# Shaping a minibinder for a TF-B3 domain

This site on a TF-B3 domain-containing protein from Salicaceae mixes hydrophobic side chains with charged and polar ones. A binder must cover the greasy patches while compensating any polar groups it separates from water. All structures and binding effects here come from computation, not measurement.

Target sequence: MAIFRKKLTSVDILKNLELPNDTRREALPPFQGAREIVIPIMFVEAEMTKVDVHCSCRSGRLEFRKGWIEIASRMNLNAGDVVTLHWEAQGGYKMRVRRSASRA

Starting binder: SFLRRVRRILRAYQRNPDRPITRREFRRLVRLFFRLRRAWQRFLRAGGEPNPRLNRRFLDLFEEFADVFERYANQ

The predicted pose of the binder on its target:
């Protein structure tokens, strides 16, 4: 199962990504008392690309902060696109996108 | 150049950190952000082999936008 799946809003592509409430937090690296963790996220643009994303937990809400806007810009993400984060035993954290049909 | 113009605009907001950003200004910044993103996409598409310095310029500007957008959201 994916760690999370989200249909992006206009706000999501400008700065931070708020993760869905049903995110499988147990699949993320442990915070171990830190306010932020670093997640190396892999994705395909022209080739496999890695960006380190800083994930915070504030008031029980998970959020991608530093690094997210680079991913959104490299993948040319827009509102209505659906992103999915997976964990793969040999590939680590991998993000995939399903584009909105209006842009295809 | 376009990147220099974008940097000048963002630096004006950085120089006045206590002045509130209006909703009209925010909308203009969002439009400028997407123009920057389109320029970034053209750069990537033109060869896929970015000059490391030019790559850093784009990424720095994206982070500056993120800071200004966070400031707007928190005021």
């Amino acid at each position: 199962m994916a760690i999370f799946r989200k249909k992006l809003t206009s706000v999501d592509i400008l700065k931070n990504l708020e993760l869905p409430n049903d995110t499988r937090r147990e699949a993320l690296p442990p915070f171990q008392g830190a306010r932020e963790i670093v997640i190396p996220i892999m994705f395909v643009e022209a080739e496999m690309t890695k960006v380190d994303v800083h994930c915070s937990c504030r008031s029980g809400r998970l959020e991608f902060r530093k690094g997210w806007i680079e991913i959104a810009s490299r993948m040319n993400l827009n509102a209505g696109d659906v992103v999915t984060l997976h964990w793969e035993a040999q590939g680590g954290y991998k993000m995939r996108v399903r584009r909105s049909a209006s842009r295809a | 150049s376009f990147l220099r113009r974008v940097r000048r605009i963002l630096r004006a907001y950085q120089r006045n950190p206590d002045r509130p950003i209006t909703r009209r200004e925010f909308r203009r910044l969002v439009r400028l952000f997407f123009r920057l993103r389109r320029a970034w996409q053209r750069f990537l598409r033109a060869g896929g082999e970015p000059n490391p310095r030019l790559n850093r310029r784009f990424l720095d500007l994206f982070e500056e936008f993120a800071d200004v957008f966070e400031r707007y959201a928190n005021q």

Each trial alters the current lead, the best design so far, beginning with this starting binder.

## Trial 1: W to Y at position 40

Q: Binder W40, in helix 2, rests on target S73 and R74. How does replacing it with Y affect the thermodynamic favourability of binding?

A: Predicted favourability goes up, and Y40 joins the current lead. It still touches target S73, and the smaller ring may fit more comfortably.

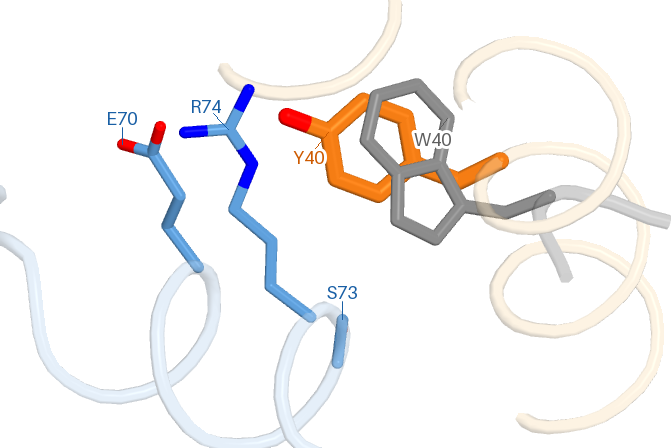
W to Y at position 40, with the old side chain gray, the new one orange, and target E70, S73 and R74 blue. In every panel, a dashed line is a polar contact in that particular model; some don't hold up in repeat predictions, and the text doesn't count them.

## Trial 2: N to H at position 55

Q: Binder N55, in helix 3, has no stable target contact. What's the verdict on H here?

A: Favourable: modelled binding improves, and H55 is carried forward. It only grazes target E70 and R74, so contacts hardly explain the gain.

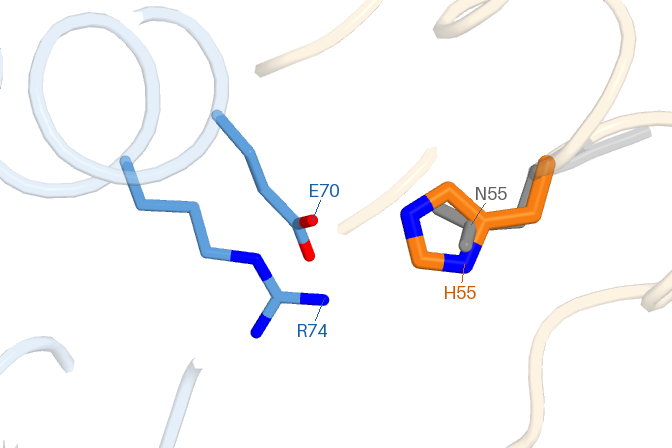
N to H at position 55, with target E70 and R74.

## Trial 3: L to A at position 59

Q: Binder L59, in helix 3, lies against target E70. Can the A59 variant out-bind the current lead?

A: No, it is predicted to fall far short. A59 makes no lasting target contact, probably because a methyl group cannot reach.

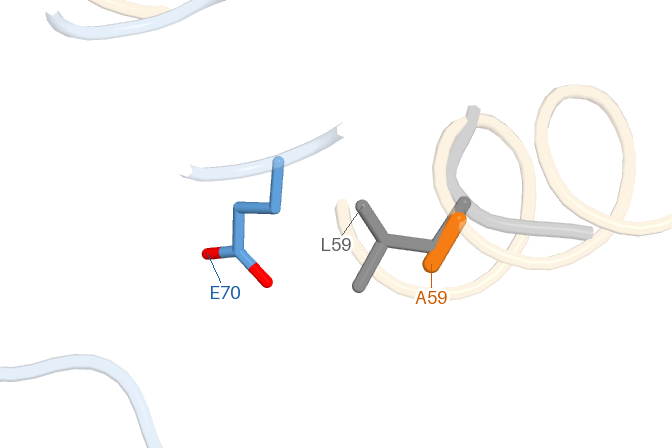
L to A at position 59, with target E70.

## Trial 4: L to K at position 59

Q: How does binding favourability respond when K replaces binder L59 beside target E70?

A: Computed favourability drops sharply. K59 forms a salt bridge with target E70, which apparently cannot make up for leucine's nonpolar packing.

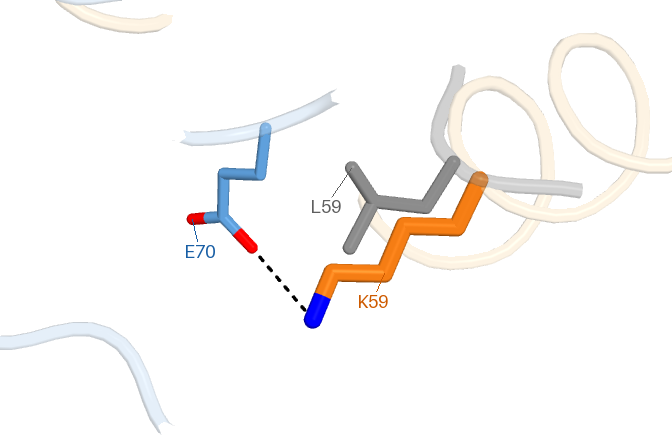
L to K at position 59, with target E70.

## Trial 5: L to Y at position 59

Q: What's the verdict on Y in place of binder L59, which touches target E70?

A: Unfavourable, with much weaker predicted binding. Y59 leans on target K66 instead, and binder E49 gains a salt bridge to target R74. The ring may not fit leucine's space.

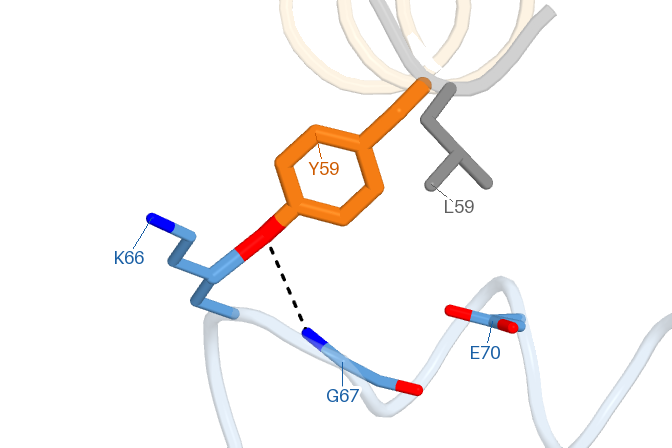
L to Y at position 59, with target K66, G67 and E70.

## Trial 6: F to M at position 26, H to Q at 55, A to I at 66

Q: Binder F26 touches target L14, H55 grazes target E70 and R74, and A66 meets target K15. Can a variant with M26, Q55 and I66 out-bind the current lead?

A: No, it falls far short in the model. M26 loses its contact, Q55 remains marginal, and I66 adds target I69. Binder E70 loses its salt bridge to target K15, while binder E49 gains one to target R74. No single replacement can be blamed.

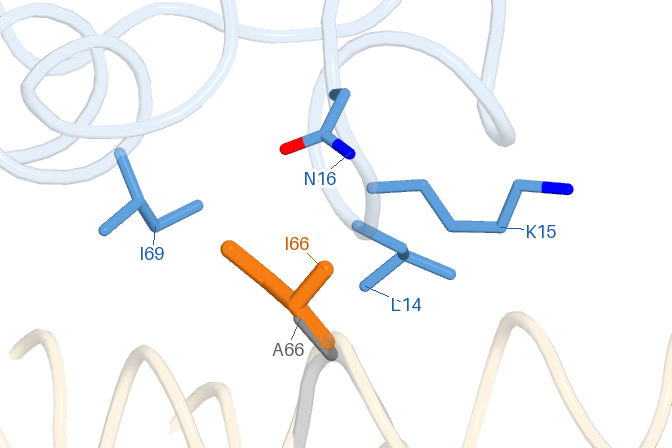
A to I at position 66, with target L14, K15, N16 and I69.

## Trial 7: L to R at position 59

Q: How is favourability affected when binder L59, against target E70, becomes R?

A: It is predicted to go down, though less than with A, K or Y. R59 still lies against target E70, suggesting that packing matters more here than opposite charge.

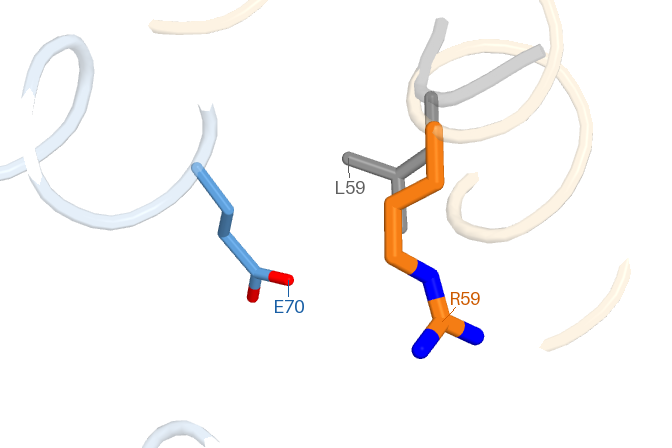
L to R at position 59, with target E70.

## Trial 8: R to E at position 23, Y to F at 40, A to P at 66

Q: Binder R23 has no lasting target contact, Y40 touches target S73 and now hydrogen-bonds to target R74, and A66 meets target K15. What's the verdict on E23, F40 and P66 together?

A: Neutral. Predicted binding is about the same, so the current lead stays. E23 remains uninvolved, F40 touches target E70 and S73, and P66 adds target I69. The tyrosine hydroxyl may be dispensable, although opposing effects could cancel.

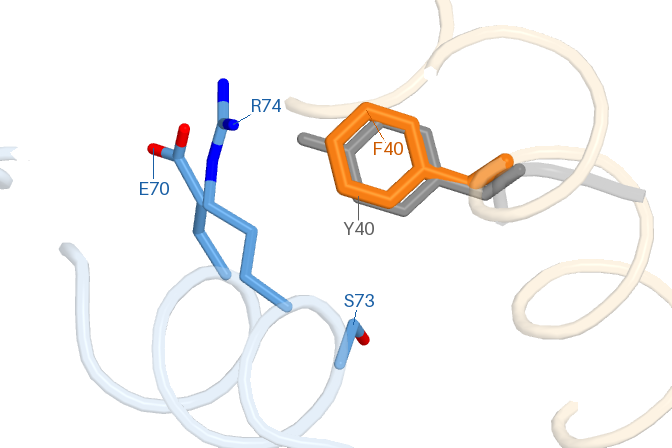
Y to F at position 40, with target E70, S73 and R74.

## Trial 9: F to H at position 33, H to N at 55, A to S at 66

Q: Binder F33 covers target L14 and I69, H55 brushes target E70 and R74, and A66 meets target K15. Can a variant with H33, N55 and S66 out-bind the current lead?

A: No, its computed binding falls short. H33 loses target I69, N55 brushes only target R74, and S66 skims target L14, K15 and N16. Reduced hydrophobic contact and the reversal of trial 2 may both contribute.

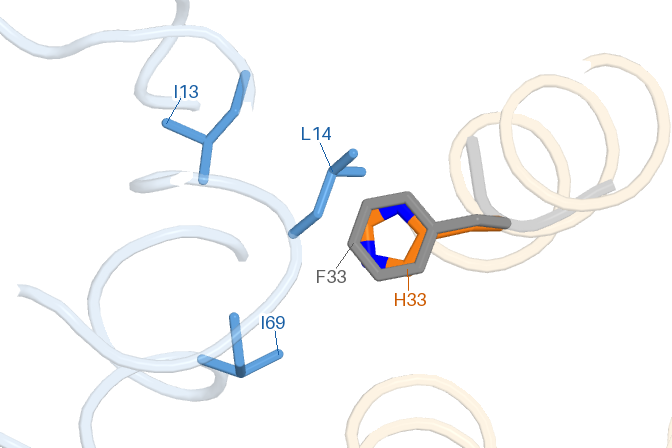
F to H at position 33, with target I13, L14 and I69.

## Trial 10: F to Y at position 26, R to K at 37, A to W at 66

Q: Binder F26 and A66 touch target L14 and K15, respectively. Binder R37, in helix 2, rests on target S73 and N76 and hydrogen-bonds to target N76, L77 and N78. How do Y26, K37 and W66 affect favourability?

A: Predicted favourability falls steeply. The complex cannot be modelled reliably, so lost hydrogen bonds and crowding are only possible explanations.

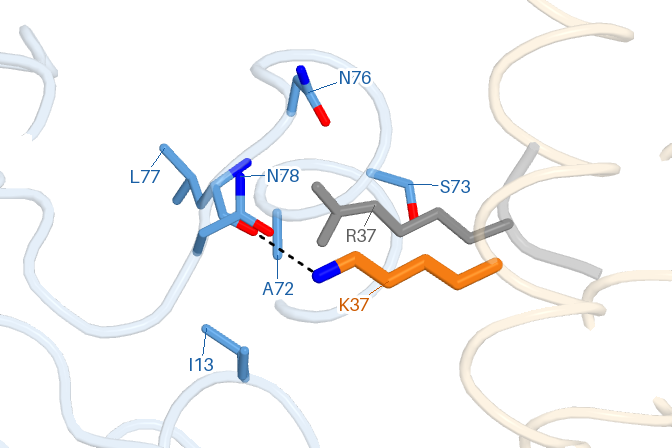
R to K at position 37, with target I13, A72, S73, N76, L77 and N78.

## Trial 11: R to E at position 37

Q: Binder R37 hydrogen-bonds to the target loop from N76 to N78, including its backbone. What's the verdict on E here?

A: Unfavourable, with far weaker binding expected. No dependable binding geometry emerges. Glutamate cannot donate hydrogen bonds as arginine does, and probably repels the backbone carbonyl oxygens.

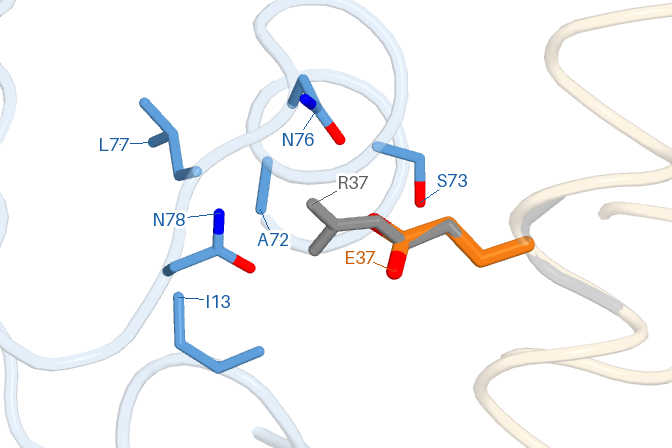
R to E at position 37, laid onto the earlier design's pose, with target I13, A72, S73, N76, L77 and N78.

## Trial 12: R to V at position 37, H to Q at 55, L to R at 59

Q: Binder R37 bonds to that target loop, H55 grazes target E70 and R74, and L59 touches target E70. Can a variant with V37, Q55 and R59 out-bind the current lead?

A: No, the prediction puts it far behind, with its placement uncertain. Valine's side chain cannot hydrogen-bond, and R59 is unfavourable alone, but their shares of the loss are unknown.

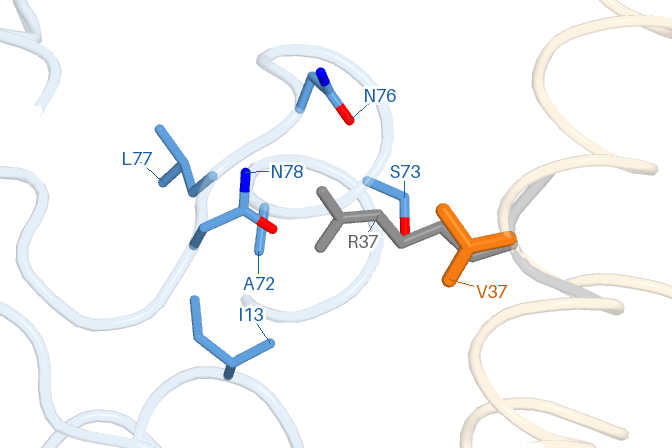
R to V at position 37, laid onto the earlier design's pose, with target I13, A72, S73, N76, L77 and N78.

## Trial 13: V to W at position 30

Q: Binder V30, in helix 2, sits against target L14. How does W here affect favourability?

A: Computed favourability goes down greatly, and no reliable bound arrangement is found. Tryptophan is probably too bulky where several binder rings already surround target L14.

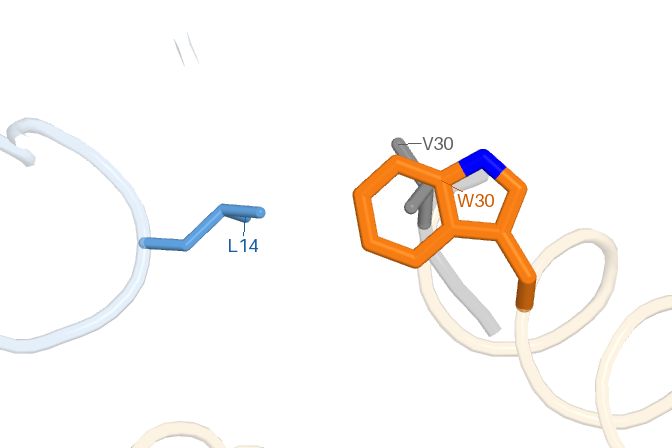
V to W at position 30, with target L14.

## Trial 14: Y to E at position 40

Q: Binder Y40 touches target S73 and hydrogen-bonds to target R74. What's the verdict on E here?

A: Unfavourable: modelled binding is much weaker, and the binder's position is unresolved. Any attraction to target R74 seems a poor substitute for an aromatic ring.

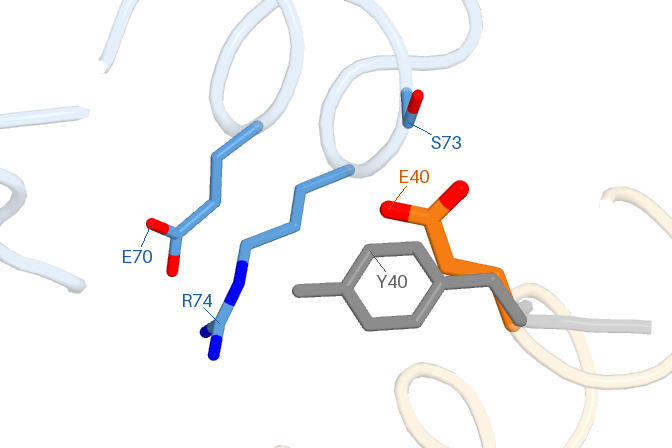
Y to E at position 40, laid onto the earlier design's pose, with target E70, S73 and R74.

## Trial 15: R to Y at position 37

Q: Binder R37 hydrogen-bonds to target N76, L77 and N78. Can the Y37 variant out-bind the current lead?

A: No, it is expected to fall far short. Y37 touches target I13, I69, A72 and S73 and bonds to the backbone of target A72 and L77. However, the bonds to target N76 and N78 vanish, and binder L59 leaves target E70. Extra packing apparently cannot replace arginine's network.

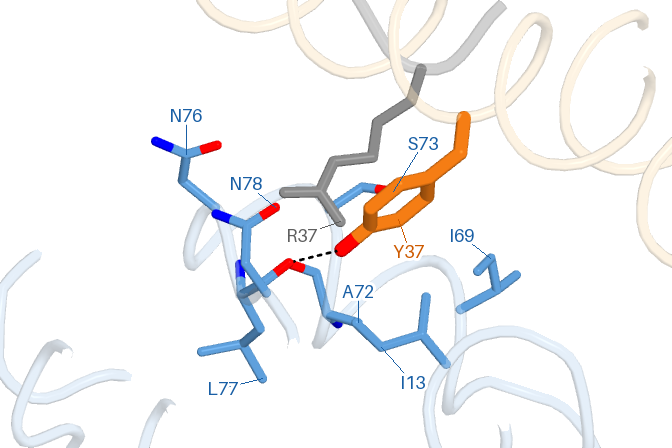
R to Y at position 37, with target I13, I69, A72, S73, N76, L77 and N78.

## Trial 16: Y to S at position 40

Q: How is favourability affected when binder Y40, which engages target S73 and R74, becomes S?

A: It drops steeply in the prediction. S40 only brushes target S73, suggesting that a hydroxyl is of little use without the ring's reach and surface.

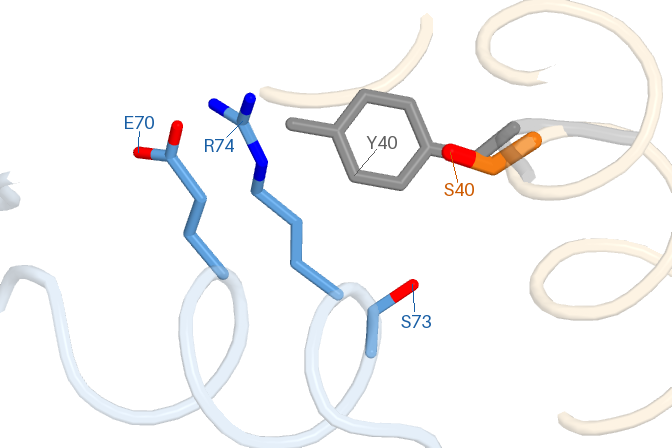
Y to S at position 40, with target E70, S73 and R74.

## Trial 17: P to V at position 52, F to M at 69, A to L at 73

Q: In binder helix 3, P52 and A73 lack stable target contacts, while F69 touches target L14. What's the verdict on V52, M69 and L73 together?

A: Favourable: predicted binding improves, and all three join the current lead. V52 makes no lasting contact, M69 skims target L14 and K15, and L73 rests on target V11 and K15. Binder E49 gains a salt bridge to target R74. Binder E70 trades its salt bridge with target K15 for a hydrogen bond to target N16 and nears the like-charged target E63. Wider hydrophobic coverage may help, but no replacement is tested alone.

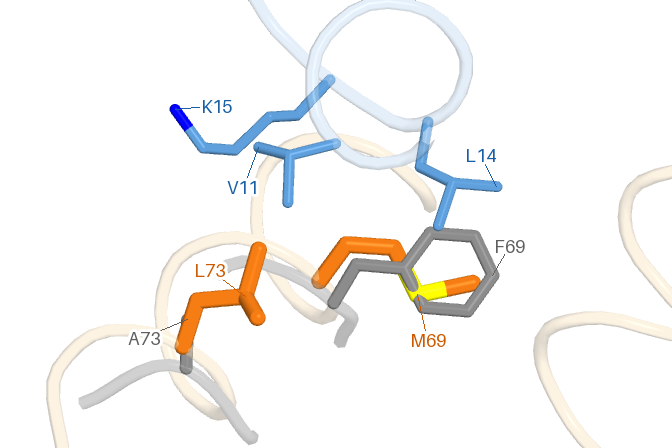
F to M at position 69 and A to L at 73, with target V11, L14 and K15.

## What this target wants from a binder

The best design comes from trial 17 and carries Y40, V52, H55, M69 and L73. It is predicted to bind far better than the start, with a confidently modelled interface.

Final binder: SFLRRVRRILRAYQRNPDRPITRREFRRLVRLFFRLRRAYQRFLRAGGEPNVRLHRRFLDLFEEFADVMERYLNQ

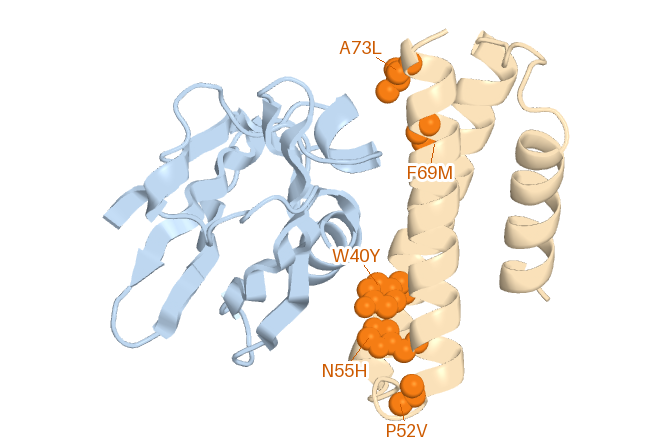
The final complex, with the target pale blue, the binder pale orange, and side chains that differ from the start as orange spheres.

The predictions favour R at binder position 37 to hydrogen-bond with the target loop around N76, an aromatic ring at 40 (Y rather than W) over target S73, and L at 59 against target E70. Compact V30, with F33 and F34, gives the binder a hydrophobic face for target L14. H55 is also favoured, as are V52, M69 and L73 as a group.

They argue against replacing binder R37, placing bulky W at 30, or using small or acidic side chains at 40. They also discourage trading binder L59's packing for a salt bridge.